The helical site on this plasmid stabilization protein from Moraxella posed a mixed chemical problem: aromatic and aliphatic side chains lay next to several carboxylates. A nanobody had to cover the nonpolar surface without leaving those acids short of partners. All structures and binding outcomes here were computed, not measured.

Target sequence: MYTVQASTEFVADFEQIIDDILQNYTQAYAEKIALMLDIQLETLKQSPKIYTTAPFSKNYRRFIIDGKYTAFYKIDEQNHTVILLNIFPSIRDLEVLLK

Starting nanobody: QVQLQESGGGLVQPGGSLRLSCAASGDVSSIHRMGWYRQSPGKQRELVATITSSGSTKHVYSVKGRFTISRENAKNAWYLQMNSLKPEDTGVYYCHALLRSFGLSWGQGTQVTVSS

Predicted structure:
């Protein structure tokens, strides 16, 4: 079983997404996105390699939430830890994360 | 889980003040960020202010200088001090928690009415 840790950047990204959803959509949709993220994090604890690597980096992996948000993570194999890196609307330029 | 309960809403005249309270119970140590949102009739829900577990605060422009979010750690309580109230501030105010698990928790809301 892996643990999941969120970077400061991931938390800030998620805060922005929730605030934008509450501003432009509904509370119910914000709760749906938060629940879908939670389900994905539980999956990563058991199967951290279930999602493909990003095209621009073999060290970064990604999954999509509701077809609208792309979350990026890496795996620290020595510490059995999944590290959440960022989450963006899926239409953003994702090559910024090559480093 | 975290449960949130708002209080302190009511009817007040323009220029008046109110202090909203949000009491948290349950797994309070899991709270990463608390915030206040409001919704006026016929309008979109609006973020008002947030405070993180480290004490960092943020206020939206429309309330900056008039509203202040704060925390009382000993009581697991968060406050929104609202001064110089305007009719435009009328709405239902919701306490909101973002948990470290990325879960969300909401209070049931407290009505604030600013009217002469």
């Amino acid at each position: 079983m892996y643990t999941v840790q969120a970077s400061t950047e991931f938390v800030a990204d998620f805060e922005q997404i929730i605030d934008d959803i509450l501003q432009n959509y509904t509370q119910a949709y914000a709760e749906k996105i938060a629940l879908m993220l939670d389900i994905q994090l539980e999956t990563l604890k058991q199967s951290p390699k279930i999602y493909t690597t990003a095209p621009f980096s073999k060290n970064y992996r990604r999954f999509i939430i509701d077809g609208k948000y792309t979350a990026f993570y890496k795996i620290d194999e020595q510490n059995h830890t999944v590290i959440l890196l960022n989450i963006f609307p899926s239409i953003r330029d994702l090559e910024v994360l090559l480093k | 889980q975290v449960q949130l309960q708002e209080s302190g809403g009511g009817l007040v005249q323009p220029g008046g003040s109110l202090r909203l309270s949000c009491a948290a119970s349950g797994d309070v140590s899991s709270i990463h960020r608390m915030g206040w949102y409001r919704q006026s009739p016929g309008k979109q829900r609006e973020l008002v202010a947030t405070i993180t577990s480290s004490g960092s605060t943020k206020h939206v422009y429309s309330v900056k200088g008039r509203f202040t979010i704060s925390r009382e750690n000993a009581k697991n309580a968060w406050y929104l001090q609202m001064n110089s109230l305007k009719p435009e501030d009328t709405g239902v105010y919701y306490c909101h928690a973002l948990l470290r698990s990325f879960g969300l928790s909401w209070g049931q809301g407290t009505q604030v009415t600013v009217s002469s």

Numbering runs sequentially along each chain, without an antibody scheme. At the start, the nanobody's CDR3 residues Leu98, Phe102 and Leu104 covered the nonpolar surface, while His32 and Arg33 in CDR1 met the target's Glu15 and Asp19. Each round made replacements in the incumbent, the best design so far.

## Round 1

H32F, T52N, S54D and S101T together were predicted to impair binding severely. The variant had no reliable pose. Phenylalanine could not keep His32's hydrogen bond to the target's Glu15, a possible cost, though the replacements in CDR2 and CDR3 may also have mattered.

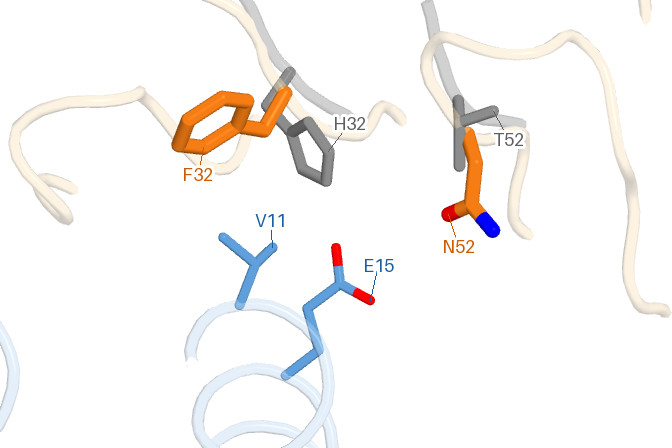
H32F and T52N near the target's Val11 and Glu15, with old side chains gray, new ones orange and target residues blue. Here and below, any dashes link polar atoms that lie close in one sampled model; the description keeps to bonds found in a majority of the models.

## Round 2

The form with H32Q, R33Q, H96K and G103M was predicted to perform far better than the incumbent. Gln33 gave up arginine's salt bridge to the target's Asp19 and hydrogen-bonded to Glu15, replacing the bond lost at nanobody position 32. In CDR3, Lys96 formed a salt bridge with the same glutamate, and Met103 rested against the target's Leu35 and Asp38; neither predecessor had made steady contact. Pairing the acid and covering more surface plausibly helped, but no replacement was isolated. All four were carried forward.

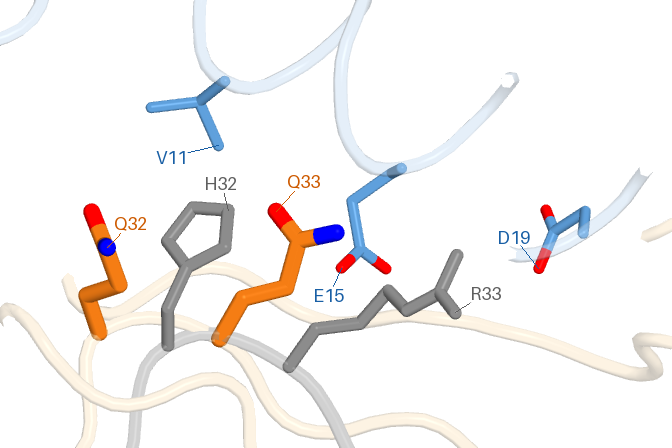
R33Q and H32Q with the target's Val11, Glu15 and Asp19.

## Round 3

With Q32W, Q33T, L98N and S101D, predicted binding fell sharply. No dependable pose emerged. Threonine may have been too short to keep Gln33's bond to the target's Glu15, and asparagine was a polar substitute for a leucine that had lain against the target's Phe14.

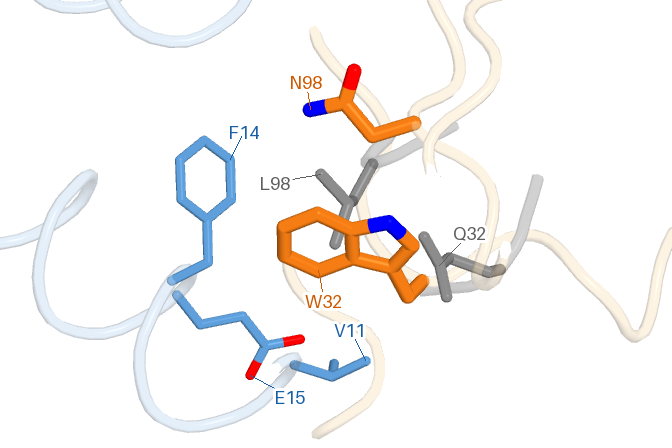
Q32W and L98N with the target's Val11, Phe14 and Glu15.

## Round 4

In the variant with S101Y, F102V, M103L and L104E, modelled recognition was far poorer than in the incumbent. The nanobody docked differently. Tyr101 took over the target's Phe14, Ile18 and Ala34, while Val102 kept Ala6, Phe10 and Val11 but lost Phe14, Leu37 and Leu41. Leu103 only grazed the target's Val11, and Glu104 paired with its Lys45 while sitting near the like charge of Glu42. The new contacts apparently did not repay the lost nonpolar fit.

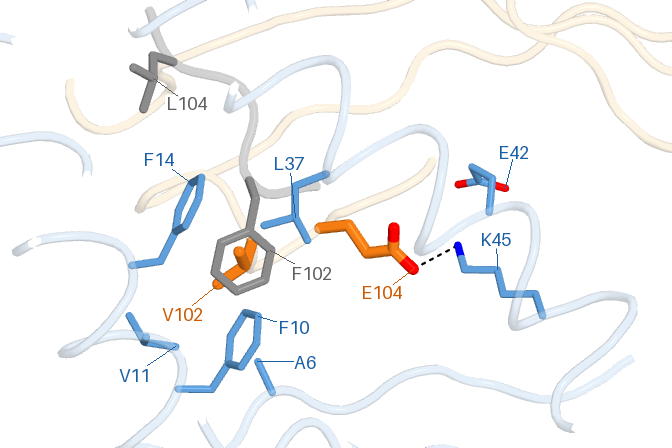
F102V and L104E with the target's Ala6, Phe10, Val11, Phe14, Leu37, Glu42 and Lys45.

## Round 5

Q33E, S101R, F102L and L104R were expected to weaken binding greatly. The pose was uncertain, but the chemistry suggested two problems: Glu33 brought negative charge toward the target's Glu15, and Arg104 put a charge where leucine had covered the target's Ile18, Ala30 and Ala34.

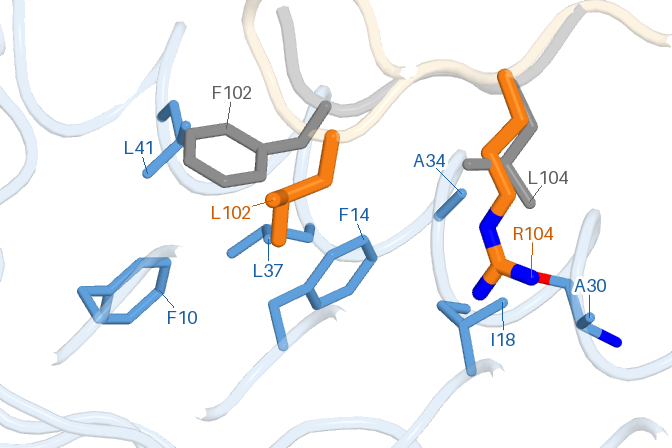
F102L and L104R, laid onto the earlier design's pose, with target residues including Phe10, Phe14, Ile18 and Leu37.

## Round 6

The S54G form was predicted to perform on a par with the incumbent. Neither serine nor glycine at this CDR2 position touched the target steadily, which probably explained the indifference. Ser54 was retained.

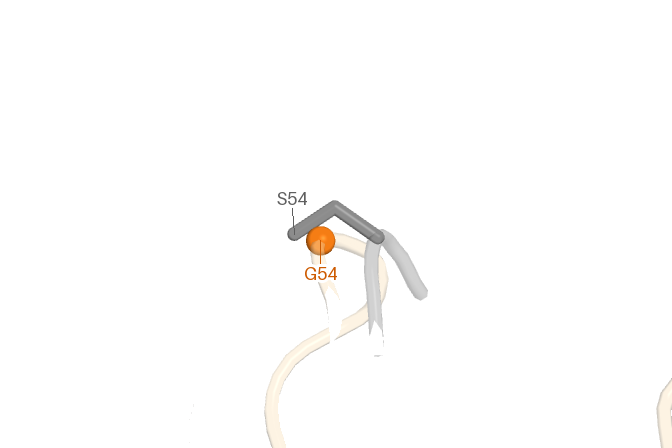
S54G, with no target residue close enough to be drawn.

## Round 7

With S101Q alone, computed binding went down steeply. Ser101 had only brushed the target's Asp38 and Leu41, and glutamine brushed just Asp38. Elsewhere, the nanobody's Gln33 lost its hydrogen bond to the target's Glu15. The longer side chain may have disturbed how CDR3 sat, with effects reaching across the interface.

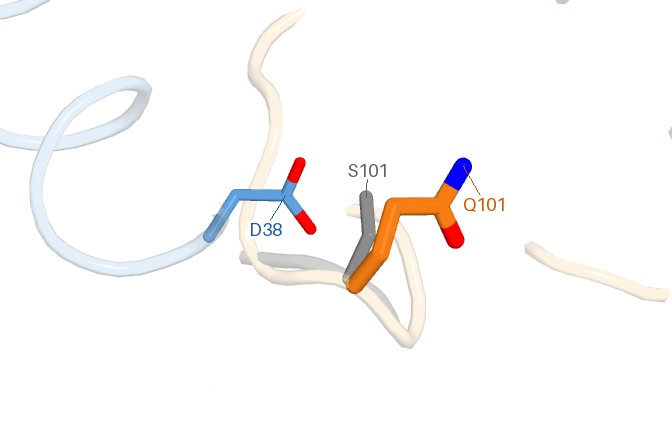
S101Q with the target's Asp38.

## Round 8

In the S101I variant, predicted recognition was much poorer than in the incumbent. No convincing pose remained. Since a polar and a nonpolar replacement had each lost on its own, the likelier requirement at this CDR3 position was serine's small size or its effect on loop shape.

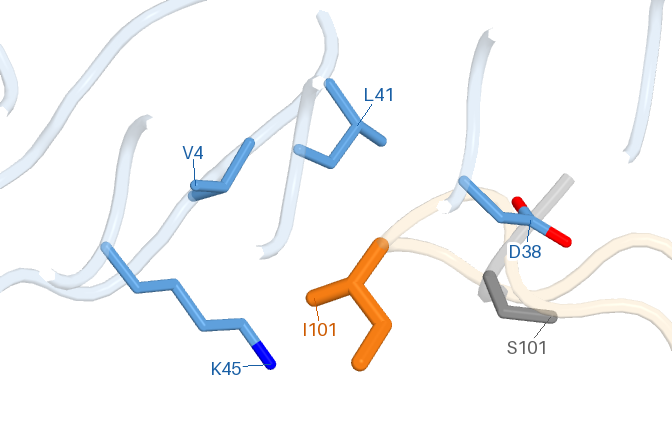
S101I with the target's Val4, Asp38, Leu41 and Lys45.

## Round 9

L98I, S101D, F102H and L104D were predicted to damage binding badly. The variant could not be placed with confidence. Histidine made the ring at nanobody position 102 more polar amid hydrophobic target residues, while the two aspartates brought charge near the target's Asp38 and its nonpolar patch around Ile18.

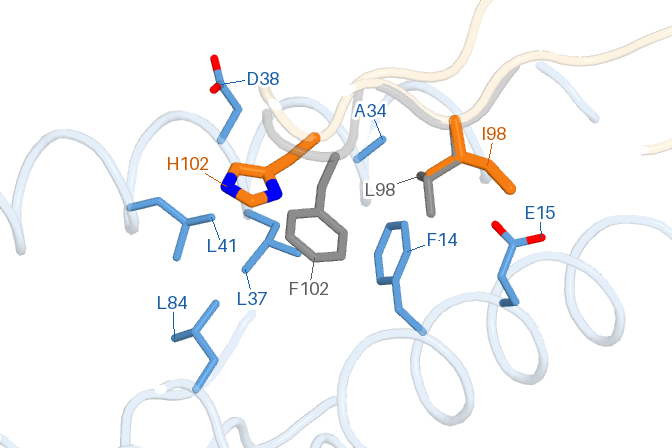
F102H and L98I, laid onto the earlier design's pose, with target residues including Phe14, Glu15, Leu37 and Leu41.

## Round 10

The form with Q32N, Q33R, S101D and L104T was expected to perform far worse than the incumbent. It lacked a trustworthy pose, so the restored Arg33 could not be shown to regain its salt bridge to the target's Asp19. Losing Ser101 or shortening Leu104 could also have contributed.

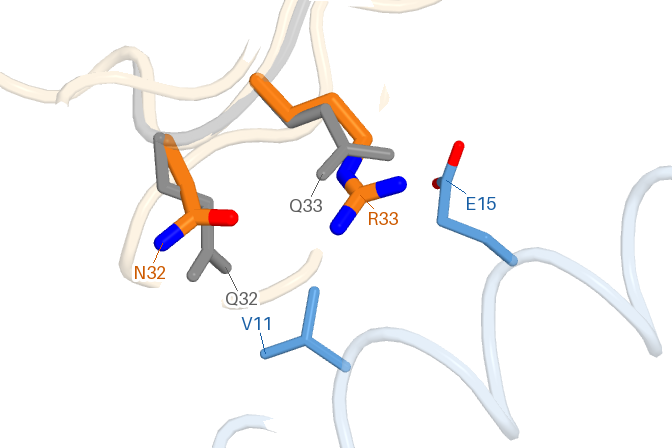
Q33R and Q32N, laid onto the earlier design's pose, with the target's Val11 and Glu15.

## Round 11

With L98I, S101D, F102Y and L104G, predicted binding dropped heavily. The modelling settled on no clear pose. Tyrosine added a hydroxyl to a ring surrounded by nonpolar target residues, and glycine removed the side chain that had covered the target's Ile18. Neither effect could be separated from the other replacements.

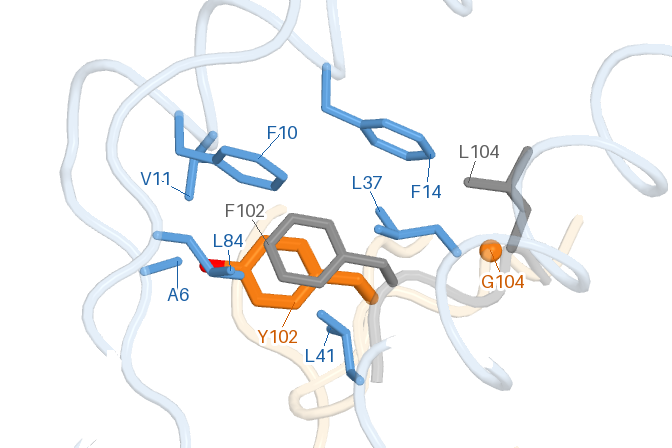
F102Y and L104G, laid onto the earlier design's pose, with target residues including Phe10, Phe14, Leu37 and Leu41.

## Round 12

In the variant with K58I, K96H, M103G and L104F, computed recognition was far below the incumbent's. Its placement was unresolved. Lys58 in CDR2 had made no steady contact, but the two reversions removed side chains that had engaged the target's Glu15, Leu35 and Asp38, and Phe104 may have been too bulky.

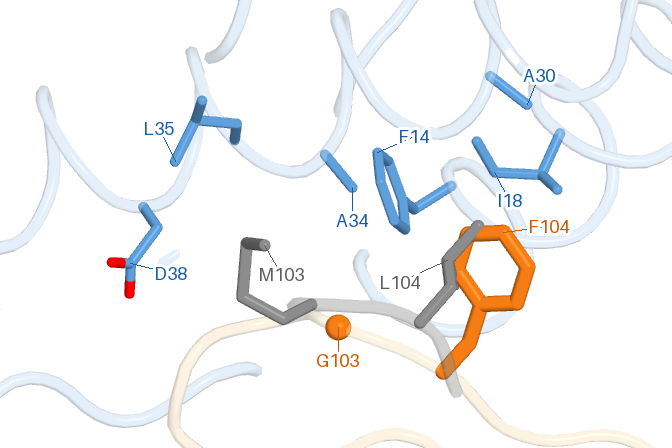
L104F and M103G with the target's Phe14, Ile18, Ala30, Ala34, Leu35 and Asp38.

## Round 13

L104M was predicted to improve binding. Methionine kept leucine's contacts with the target's Ile18 and Ala30 but not Ala34, so its own packing did not explain the gain. In the framework, Tyr37 switched its hydrogen bond from the target's Asp19 to Glu15, and Leu47 gained contact with Glu15 and a backbone hydrogen bond to Asp19. Meanwhile, Gln33 stopped packing against that glutamate, and the nanobody's Gln44 lost a bond to the target's Tyr25 backbone. The flexible, unbranched methionine may have let the nanobody settle more favorably. It was carried forward.

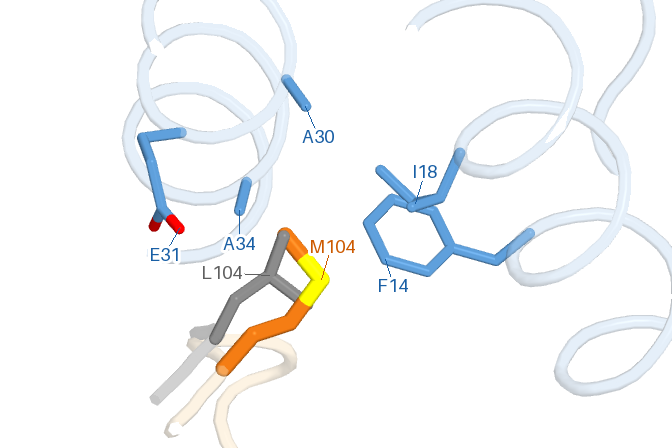
L104M with the target's Phe14, Ile18, Ala30, Glu31 and Ala34.

## Round 14

The form with L98I, S101D, F102L and M104A was predicted to fall far short of the incumbent. No firm pose was found. Three positions stayed nonpolar, but smaller side chains at 102 and 104 may have left gaps over the target's Phe14 and Ile18. The loss of Ser101 confounded that reading.

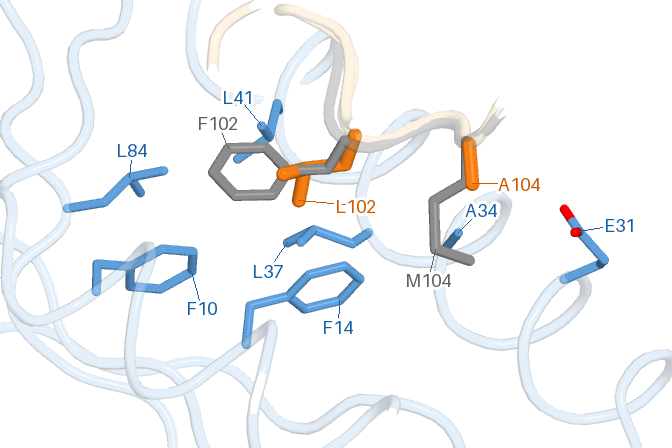
F102L and M104A, laid onto the earlier design's pose, with target residues including Phe10, Phe14, Ala34 and Leu41.

## Round 15

With Q33M, T50L, L98Y and M104F, modelled binding declined drastically. The pose was unreliable. Gln33 and the CDR2 residue Thr50 had both met the target's Glu15, and their nonpolar successors offered it no comparable hydrogen-bond donor. The two new rings may also have crowded CDR3 against the target.

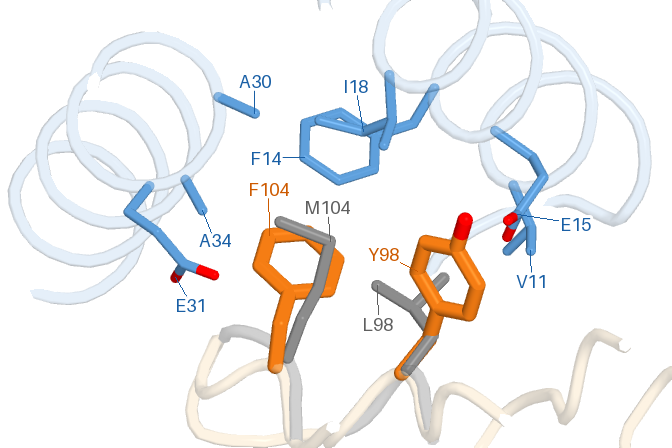
M104F and L98Y, laid onto the earlier design's pose, with target residues including Phe14, Glu15, Ile18 and Ala30.

## Round 16

In the variant with T50I, L98K, S101N and M104I, predicted recognition was much worse than in the incumbent. There was no credible pose to inspect. Lys98 put a charge where leucine had touched the target's Phe14, and the branched Ile104 lacked methionine's flexibility; either might have compounded the change at Ser101.

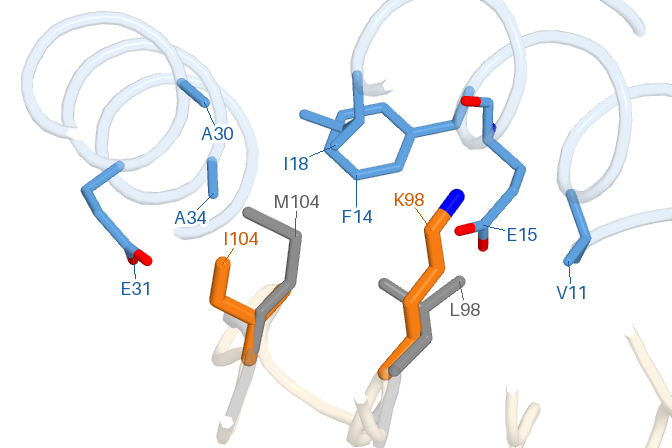
M104I and L98K, laid onto the earlier design's pose, with target residues including Phe14, Glu15, Ile18 and Ala30.

## Round 17

T50N, S101K, M103F and M104N were predicted to reduce binding substantially. The docking remained in doubt. Lysine might have paired with the target's Asp38 but was much larger than serine, while Asn104 offered a polar amide to the target's Ile18 and Ala30.

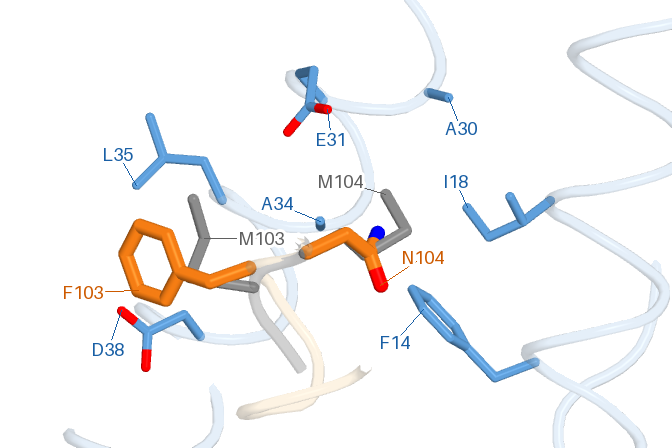
M103F and M104N, laid onto the earlier design's pose, with target residues including Ile18, Ala30, Leu35 and Asp38.

## Round 18

The Q32M form was computed to perform far worse than the incumbent. Gln32 had only skimmed the target's Val11, and methionine made no steady contact, so the local change explained little. The framework reverted to its arrangement before round 13: Tyr37 returned to the target's Asp19, and Leu47 lost its Glu15 contact and its bond to Asp19. Position 32 thus seemed to influence how the whole nanobody sat.

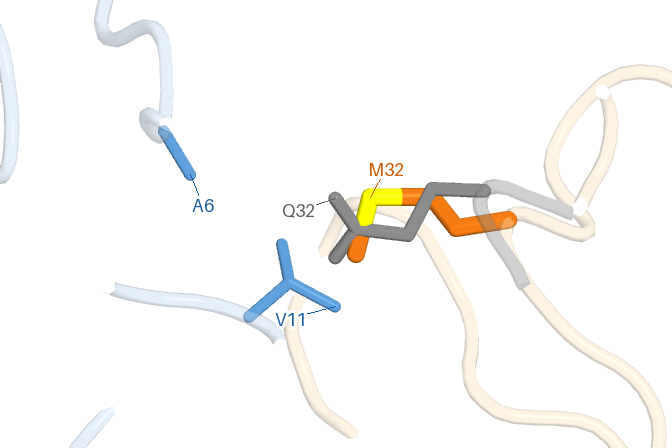
Q32M with the target's Ala6 and Val11.

## Round 19

With Q32F, Q33R, K96H and M103L, predicted binding went down a long way. Phe32 lay against the target's Val11, Arg33 regained its salt bridge to Asp19, and Leu103 held Leu35 and Asp38 but not Ala34. However, the target's Glu15 lost its bonds to nanobody positions 33, 37 and 96, along with the Leu47 contact. Pairing Asp19 apparently did not compensate for leaving Glu15 without those partners.

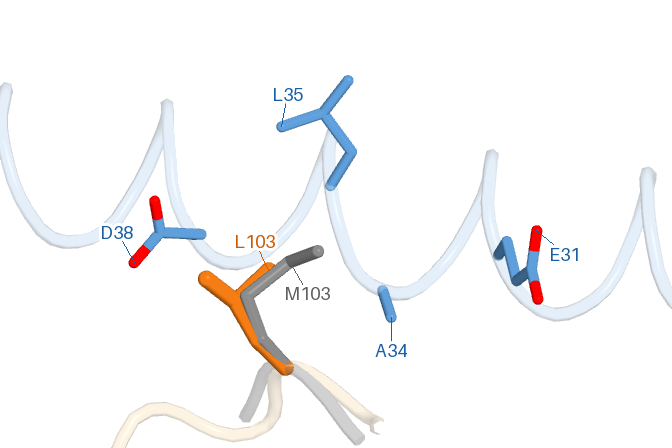
M103L with the target's Glu31, Ala34, Leu35 and Asp38.

## What the predictions favored

The best design came from round 13 and carried H32Q, R33Q, H96K, G103M and L104M. It had a confidently modelled interface and was predicted to bind far better than the starting nanobody.

Final nanobody: QVQLQESGGGLVQPGGSLRLSCAASGDVSSIQQMGWYRQSPGKQRELVATITSSGSTKHVYSVKGRFTISRENAKNAWYLQMNSLKPEDTGVYYCKALLRSFMMSWGQGTQVTVSS

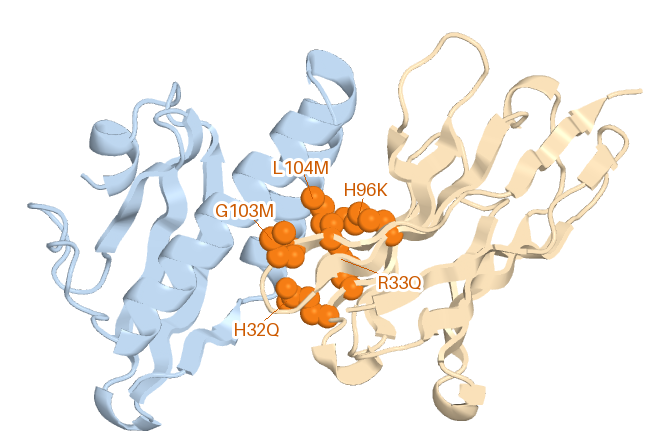
The final complex, with the target pale blue, the nanobody pale orange and side chains that differ from the start as orange spheres.

The predictions favored a nonpolar CDR3 surface centred on Phe102, which touched the target's Ala6, Phe10, Val11, Phe14, Leu37 and Leu41. Around it, Leu98 covered the target's Phe14, Met103 its Ala34, Leu35 and Asp38, and Met104 its Ile18 and Ala30. Of these four, only position 104 was tested alone, and methionine was preferred to leucine.

On the polar side, the models favored surrounding the target's Glu15 with a positive charge at nanobody position 96 and hydrogen-bond donors at 33 and 37. The framework added Leu47 at the target's Asp19, and Tyr37 and Trp106 at its Leu22.

The predictions argued against enlarging Ser101 or replacing Gln32 with methionine, although both residues made only light contact. Less directly, because the replacements came in groups, they also disfavored shrinking Phe102, putting charged or polar side chains on the nonpolar CDR3 face, and stripping the target's Glu15 of its partners.